The target is the HPF/RaiA family ribosome-associated protein from Rhodocyclaceae.

Target sequence: MKVEVQAKGLSAATFFRQHARKRMNVALGRFRDSVQTITVHLSDINGPRGGADKLCRIVVRLKNSSLVVIEELGDDIFKVIDKVADRVHQSVSRQVGRVNRAARGQHRTITQLQLLPEAV

Starting minibinder sequence: QIEVRATFRGDTVTIEIRDDRRVLRLTVPLGPEPQPIEILTSSGSYRARVNNDSLRIENLDRDRPRVYDFRREQ

This is the structural model for those sequences.
């Protein structure tokens, strides 16, 4: 699965791009048949001054034209990439689930006994 | 403060979400069926729906969900 990674303003960008590709392939691999394009942007907003200035943005376009955009800031680019990977997995999972329900003619099964407080 | 802008051009719309430090710009394709967009950032979470001539963006942060509606210029 192709993950396009662009990095700006980061020293040693090769290592960060490799980590991003690996993590996003893990996060999105099971949705391979639903994903059209994956683009990741890595940057340093404030340059070499540090702080919570490392940015990772991912844009996932699904074959059904749905779009998921996740962006995170932090002080450690590896941790920021990891957080984006977790969030994009969850978001794409929701979007794929919504499409599958619509394609089945709006058939839904609701299990009232299994509704947890987190459902709201 | 958060500013949300949208520019329709041909078969795309460009969405800008700006806070006091940076701007998020996205260019998305248009189509006849509403297409869902989920935008999750450190400064806010948004759900949008877009078709050929309209875009609706909901800010999902707590307290006061805001809705931004845009239509293609004629």
């Amino acid at each position: 699965m192709k993950v396009e990674v662009q990095a700006k303003g980061l020293s040693a960008a090769t290592f960060f791009r490799q980590h991003a590709r690996k993590r996003m392939n893990v996060a999105l691999g099971r949705f391979r048949d639903s994903v059209q394009t994956i683009t990741v942007h890595l940057s340093d907003i404030n340059g070499p001054r540090g702080g919570a200035d490392k940015l990772c943005r991912i844009v996932v376009r699904l074959k059904n034209s749905s779009l998921v955009v996740i962006e995170e800031l932090g002080d450690d680019i590896f941790k920021v990439i990891d957080k984006v990977a977790d969030r994009v997995h969850q978001s794409v999972s929701r979007q794929v689930g919504r499409v599958n329900r619509a394609a089945r003619g709006q058939h839904r099964t609701i299990t009232q006994l299994q509704l947890l407080p987190e459902a709201v | 403060q958060i500013e949300v802008r949208a520019t329709f051009r041909g078969d795309t719309v460009t969405i800008e979400i700006r806070d006091d430090r940076r701007v998020l710009r996205l260019t998305v394709p248009l189509g006849p069926e509403p297409q869902p967009i989920e935008i999750l950032t450190s400064s806010g979470s948004y759900r949008a729906r877009v078709n050929n001539d309209s875009l609706r963006i909901e800010n999902l942060d707590r307290d006061r969900p805001r809705v931004y509606d845009f239509r293609r210029e004629q």

All structures here are predicted, and each ranking comes from a computed assessment of the interface rather than a measurement.

What happens when the binder takes the substitution I37->A, with the starting design as the reference?

Result: The ranking hardly moves, and the reference stays. I37, on the binder's fourth strand, rests against target L67, and alanine still reaches that leucine. A small nonpolar side chain appears to be enough here.

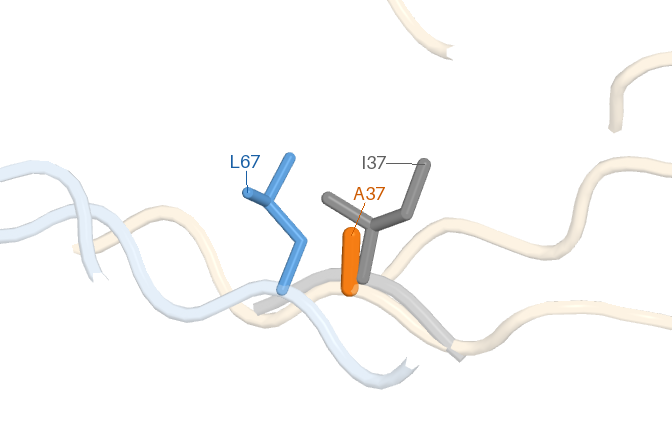
I37->A beside target L67, with the old side chain gray, the new one orange and target residues blue. In every panel, a dashed line is a polar contact in that particular model; the description keeps to bonds found in a majority of the models.

How does L24->Y, on the binder's third strand, compare?

Result: This design ranks far lower and is dropped. L24 lies against target R57, whereas the tyrosine version has no reliable predicted placement. The larger, rigid ring may not fit where leucine does, but there are no trustworthy new contacts to confirm this.

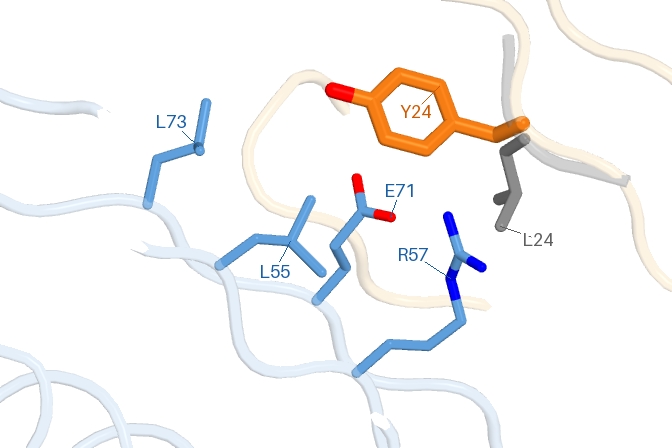
L24->Y laid onto the earlier pose, with target L55, R57, E71 and L73.

What does S42->K do in the loop after the binder's fourth strand?

Result: It ranks lower, so serine stays. S42 only grazes target E71 and E72. Lysine leans on target L73 instead of forming a salt bridge with either glutamate. The binder shifts, and its T27 gains a backbone hydrogen bond to target R61. The long side chain may be steering the binder into a less favorable position.

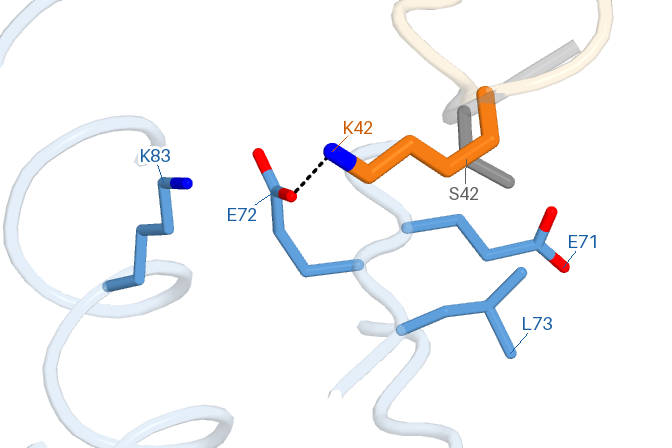
S42->K with target E71, E72, L73 and K83, the old binder laid onto the new pose.

What follows from L40->Q on the binder's fourth strand?

Result: The design ranks higher and becomes the reference. Like leucine, glutamine sits against target I70 and keeps the backbone hydrogen bonds to V69 and E71 that pair the two proteins' strands. Its amide may better suit the polar neighborhood of target R87, S91 and R94, although no new bond from it shows this. Elsewhere, binder R21 meets target I45, while binder R22 leaves target L73.

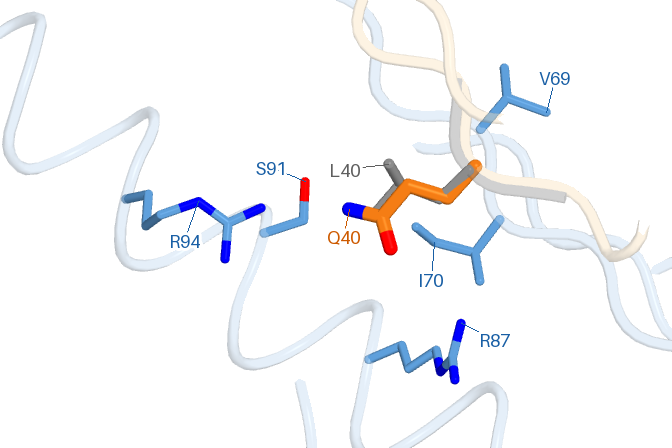
L40->Q with target V69, I70, R87, S91 and R94.

How does the binder fare with R22->Y, Q35->K and I39->V together?

Result: The combination ranks far lower and is set aside. On the third strand, R22 forms a salt bridge with target E71, despite lying near the positive R57. Tyrosine replaces that bridge with a hydrogen bond and touches target I45, L55, E71 and L73, while binder R21 loses I45. On the fourth strand, positions 35 and 39 keep their respective contacts with target S65 and V69. The lost charge pair is a plausible cause, but no substitution is tested alone.

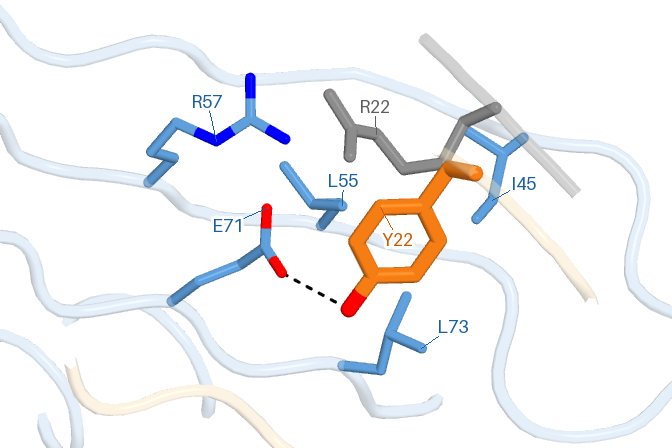
R22->Y with target I45, L55, R57, E71 and L73.

What about I37->E in the binder?

Result: Glutamate ranks far lower, and the reference keeps isoleucine. The contact with target L67 gives way to a complex that cannot be modelled with confidence. Since alanine is tolerated here, the likely problem is placing a charge against a hydrophobic side chain.

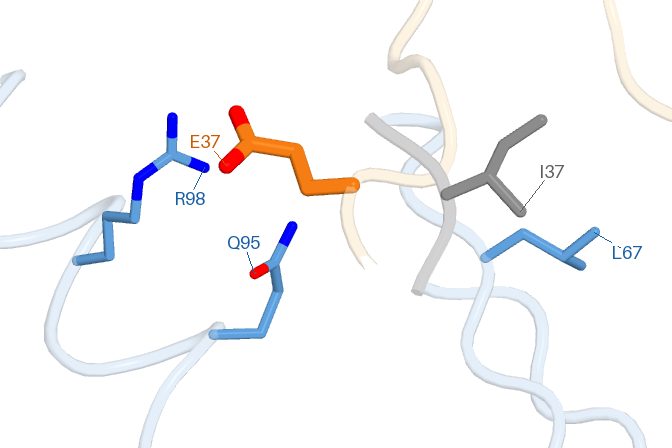
I37->E laid onto the earlier pose, with target L67, Q95 and R98.

What is the effect of E38->Q on the binder's fourth strand?

Result: It ranks about level with the reference, which is retained. E38 hydrogen-bonds to target S91 and forms a salt bridge with R94, both on a helix. Glutamine gives these up for a hydrogen bond to target Q95, while binder Q40 picks up S91. The backbone bonds to target L67 and V69 persist, suggesting that strand pairing matters more here than charge.

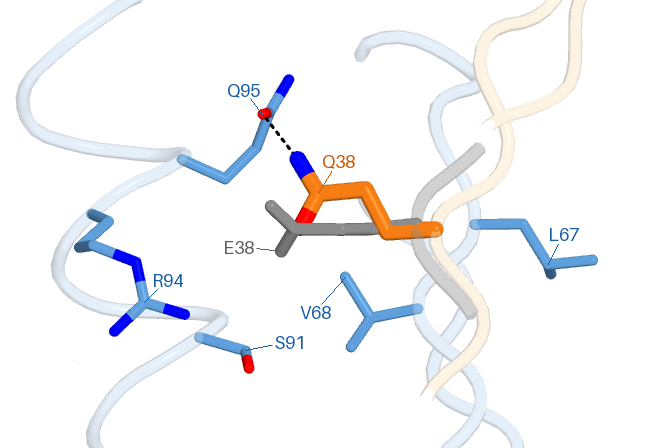
E38->Q with target L67, V68, S91, R94 and Q95.

How does R49->T, on the binder's fifth strand, turn out?

Result: The ranking is essentially unchanged, and threonine is not adopted. Neither side chain makes a lasting contact with the target. Binder R22 regains its contact with target L73, to no evident benefit.

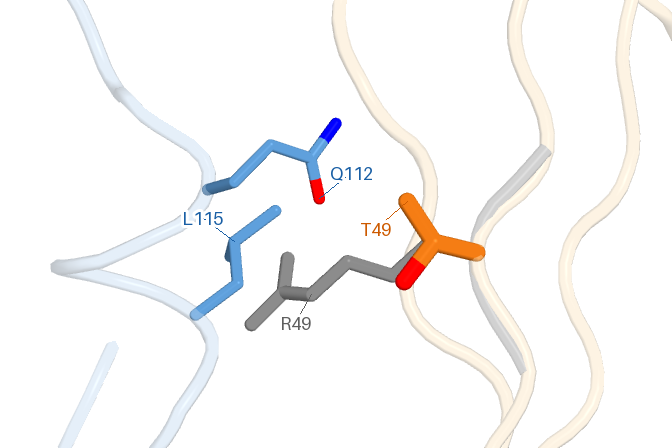
R49->T with target Q112 and L115, the old binder laid onto the new pose.

And R49->I at the same binder position?

Result: Isoleucine ranks higher, giving a new reference that carries Q40 and I49. It too has no persistent target contact, and binder R21 even loses a hydrogen bond to the backbone of target A52. The contacts do not explain the gain. Removing the charge seems insufficient, since threonine does that too.

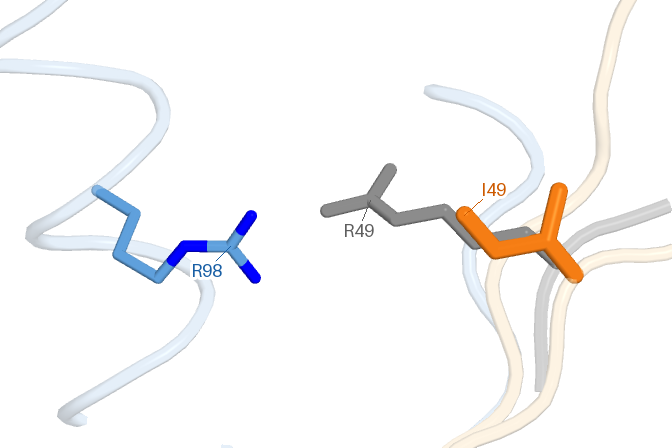
R49->I with target R98.

What comes of D69->R on the binder's seventh strand?

Result: The two designs rank about equally, so the reference stands. Both aspartate and arginine stay clear of the target, which probably explains why reversing the charge matters so little.

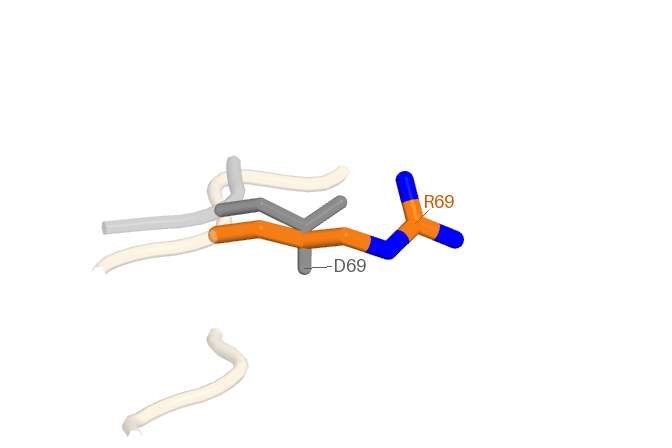
D69->R, with no target residue close enough to draw.

How does the binder's loop respond to S42->G?

Result: The design ranks lower and is not kept. Glycine brushes target E71 and E72 just as serine does, so the contacts offer no explanation. Glycine can loosen a loop, but any such effect would have to depend on the surrounding sequence.

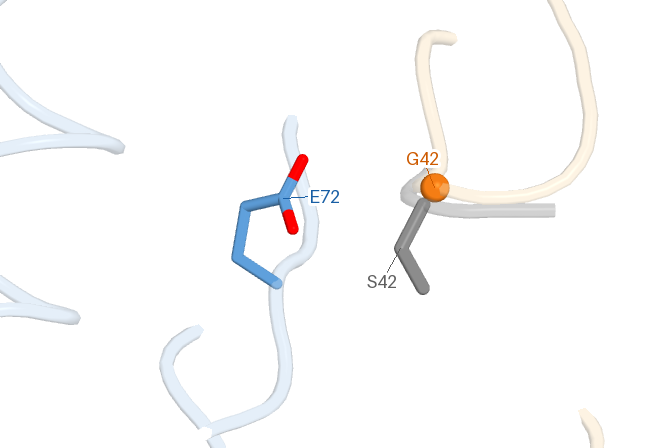
S42->G with target E72.

Where does the binder substitution E38->L land?

Result: It ranks much the same, and glutamate remains. Leucine loses the hydrogen bonds to target S91 and Q95 and the salt bridge to R94, yet keeps the backbone pairing with L67 and V69. The binder shifts, its Q35 bonding to target R61 and its L24 leaving target V69. As with glutamine, the backbone seems to make this position's main contribution.

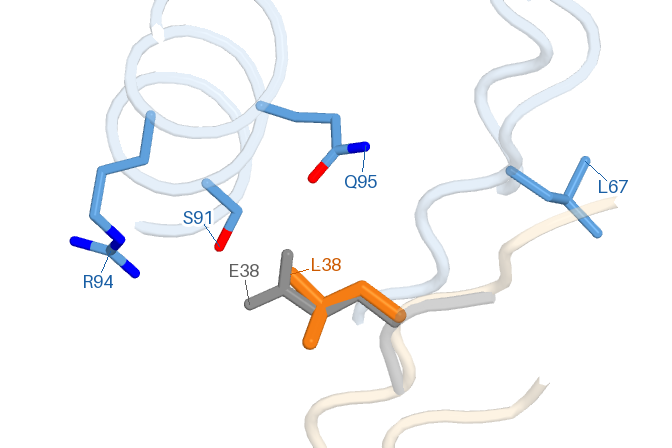
E38->L with target L67, S91, R94 and Q95.

What does Q40->Y do for the binder?

Result: Tyrosine ranks lower, leaving Q40 in place. It preserves the backbone bonds to target V69 and E71 and the contact with I70, and even adds a hydrogen bond to R94. Meanwhile, binder R22 comes close to the like-charged target R57. With glutamine ahead of both leucine and tyrosine, this spot seems to prefer a slim, flexible polar side chain.

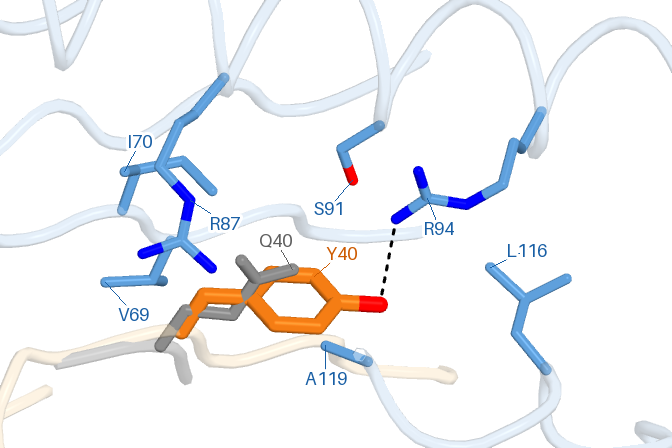
Q40->Y with target V69, I70, R87, S91, R94, L116 and A119.

What happens when S42->G, R47->D and D69->R are combined in the binder?

Result: This design ranks higher, and all three substitutions enter the reference. G42 only skims target E71, while position 47, on the fifth strand, and position 69 have no stable target contact before or after. The changes lie mostly elsewhere: binder R21 meets target L73, binder R22 meets L55, and binder L24 moves from R57 and V69 to E71.

On their own, S42->G ranks lower and D69->R makes little difference. R47->D is never tested alone, so the gain could come from it or from the combination.

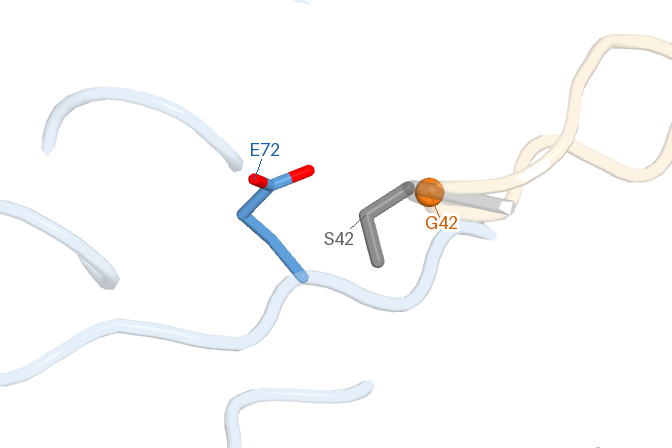
S42->G with target E72.

How do R25->P, P29->E and E38->L perform together in the binder?

Result: They rank lower, and none is carried forward. On the third strand, P25 keeps the backbone hydrogen bond to target R57, and position 29 remains out of contact. L38 holds the strand pairing and rests against target S91, but loses glutamate's side-chain bonds. Binder D47 gains a salt bridge with target R98, while binder R22 loses its packing against target L55 and E71.

E38->L alone is neutral in an earlier reference. Proline may distort the third strand, though the three effects cannot be separated.

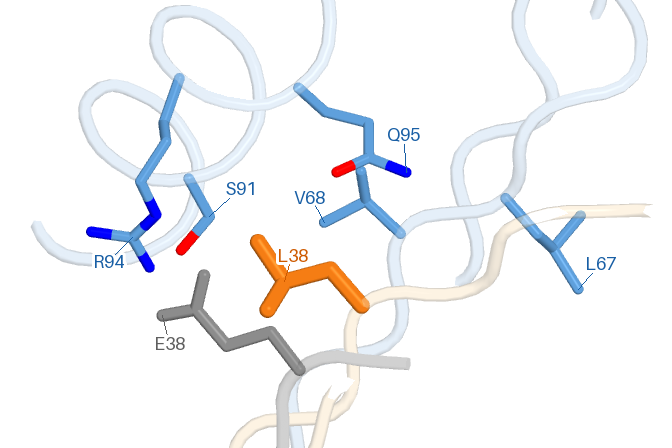
E38->L with target L67, V68, S91, R94 and Q95.

What is the outcome of R25->E in the binder?

Result: It ranks on a par with the reference, which keeps arginine. Both residues hydrogen-bond to target R57 through the backbone, and glutamate adds no salt bridge. Binder R21 loses its contact with target L73. Side-chain charge seems to matter little at position 25.

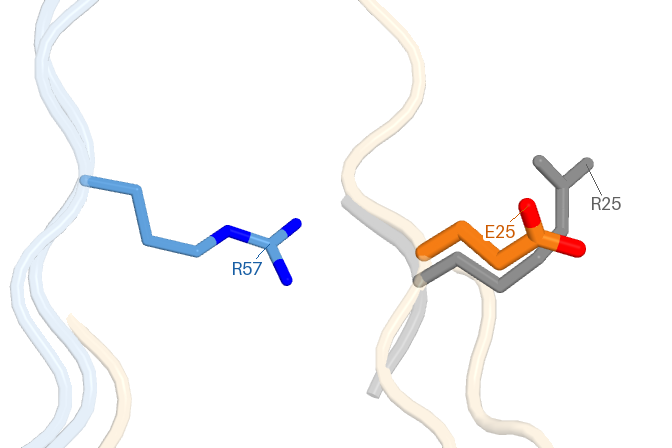
R25->E with target R57.

How does L26->K, on the binder's third strand, compare?

Result: Lysine ranks far lower and is discarded. L26 nestles against target V69. Lysine still touches that valine, but brings a positive charge near target R57. Repulsion, along with the cost of placing a charge on a hydrophobic patch, probably accounts for the drop.

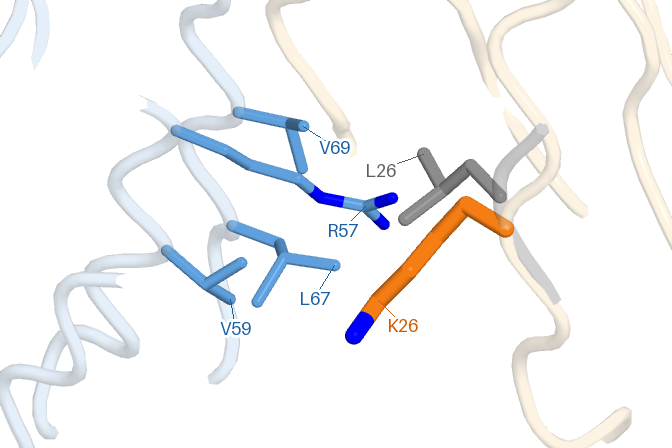
L26->K with target R57, V59, L67 and V69.

The best design overall carries L40->Q, S42->G, R47->D, R49->I and D69->R. It ranks far higher than the starting design, and its interface is predicted with confidence.

Final sequence: QIEVRATFRGDTVTIEIRDDRRVLRLTVPLGPEPQPIEIQTGSGSYDAIVNNDSLRIENLDRDRPRVYRFRREQ

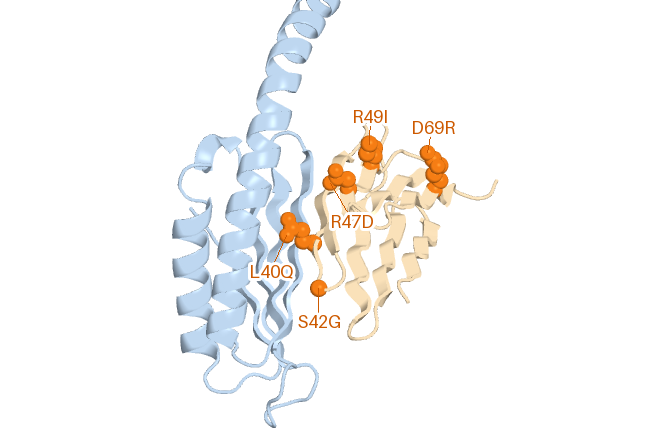
The whole final complex, with the target pale blue, the binder pale orange and side chains that differ from the start as orange spheres.

The predictions favor a binder that pairs a strand with the target's, with binder positions 36, 38 and 40 forming backbone hydrogen bonds to target L67, V69 and E71. Along that strand, position 37 suits a nonpolar side chain against L67, whether isoleucine or alanine. Position 40 does best with glutamine beside I70. Position 38 accepts glutamate, glutamine or leucine, so its side-chain bonds to the target helix look optional.

On the neighboring binder strand, the predictions favor keeping leucine at 24 and at 26, the latter covering target V69. Binder R22 and its salt bridge to target E71 also look worth keeping, though that evidence comes from a combined change. Outside the main contacts, they favor isoleucine at binder position 49, and glycine at 42 only in the design that also has D47 and R69.

The substitutions to avoid, by these predictions, are a negative charge at binder position 37, lysine at 26 or 42, and a bulky tyrosine at 24 or 40.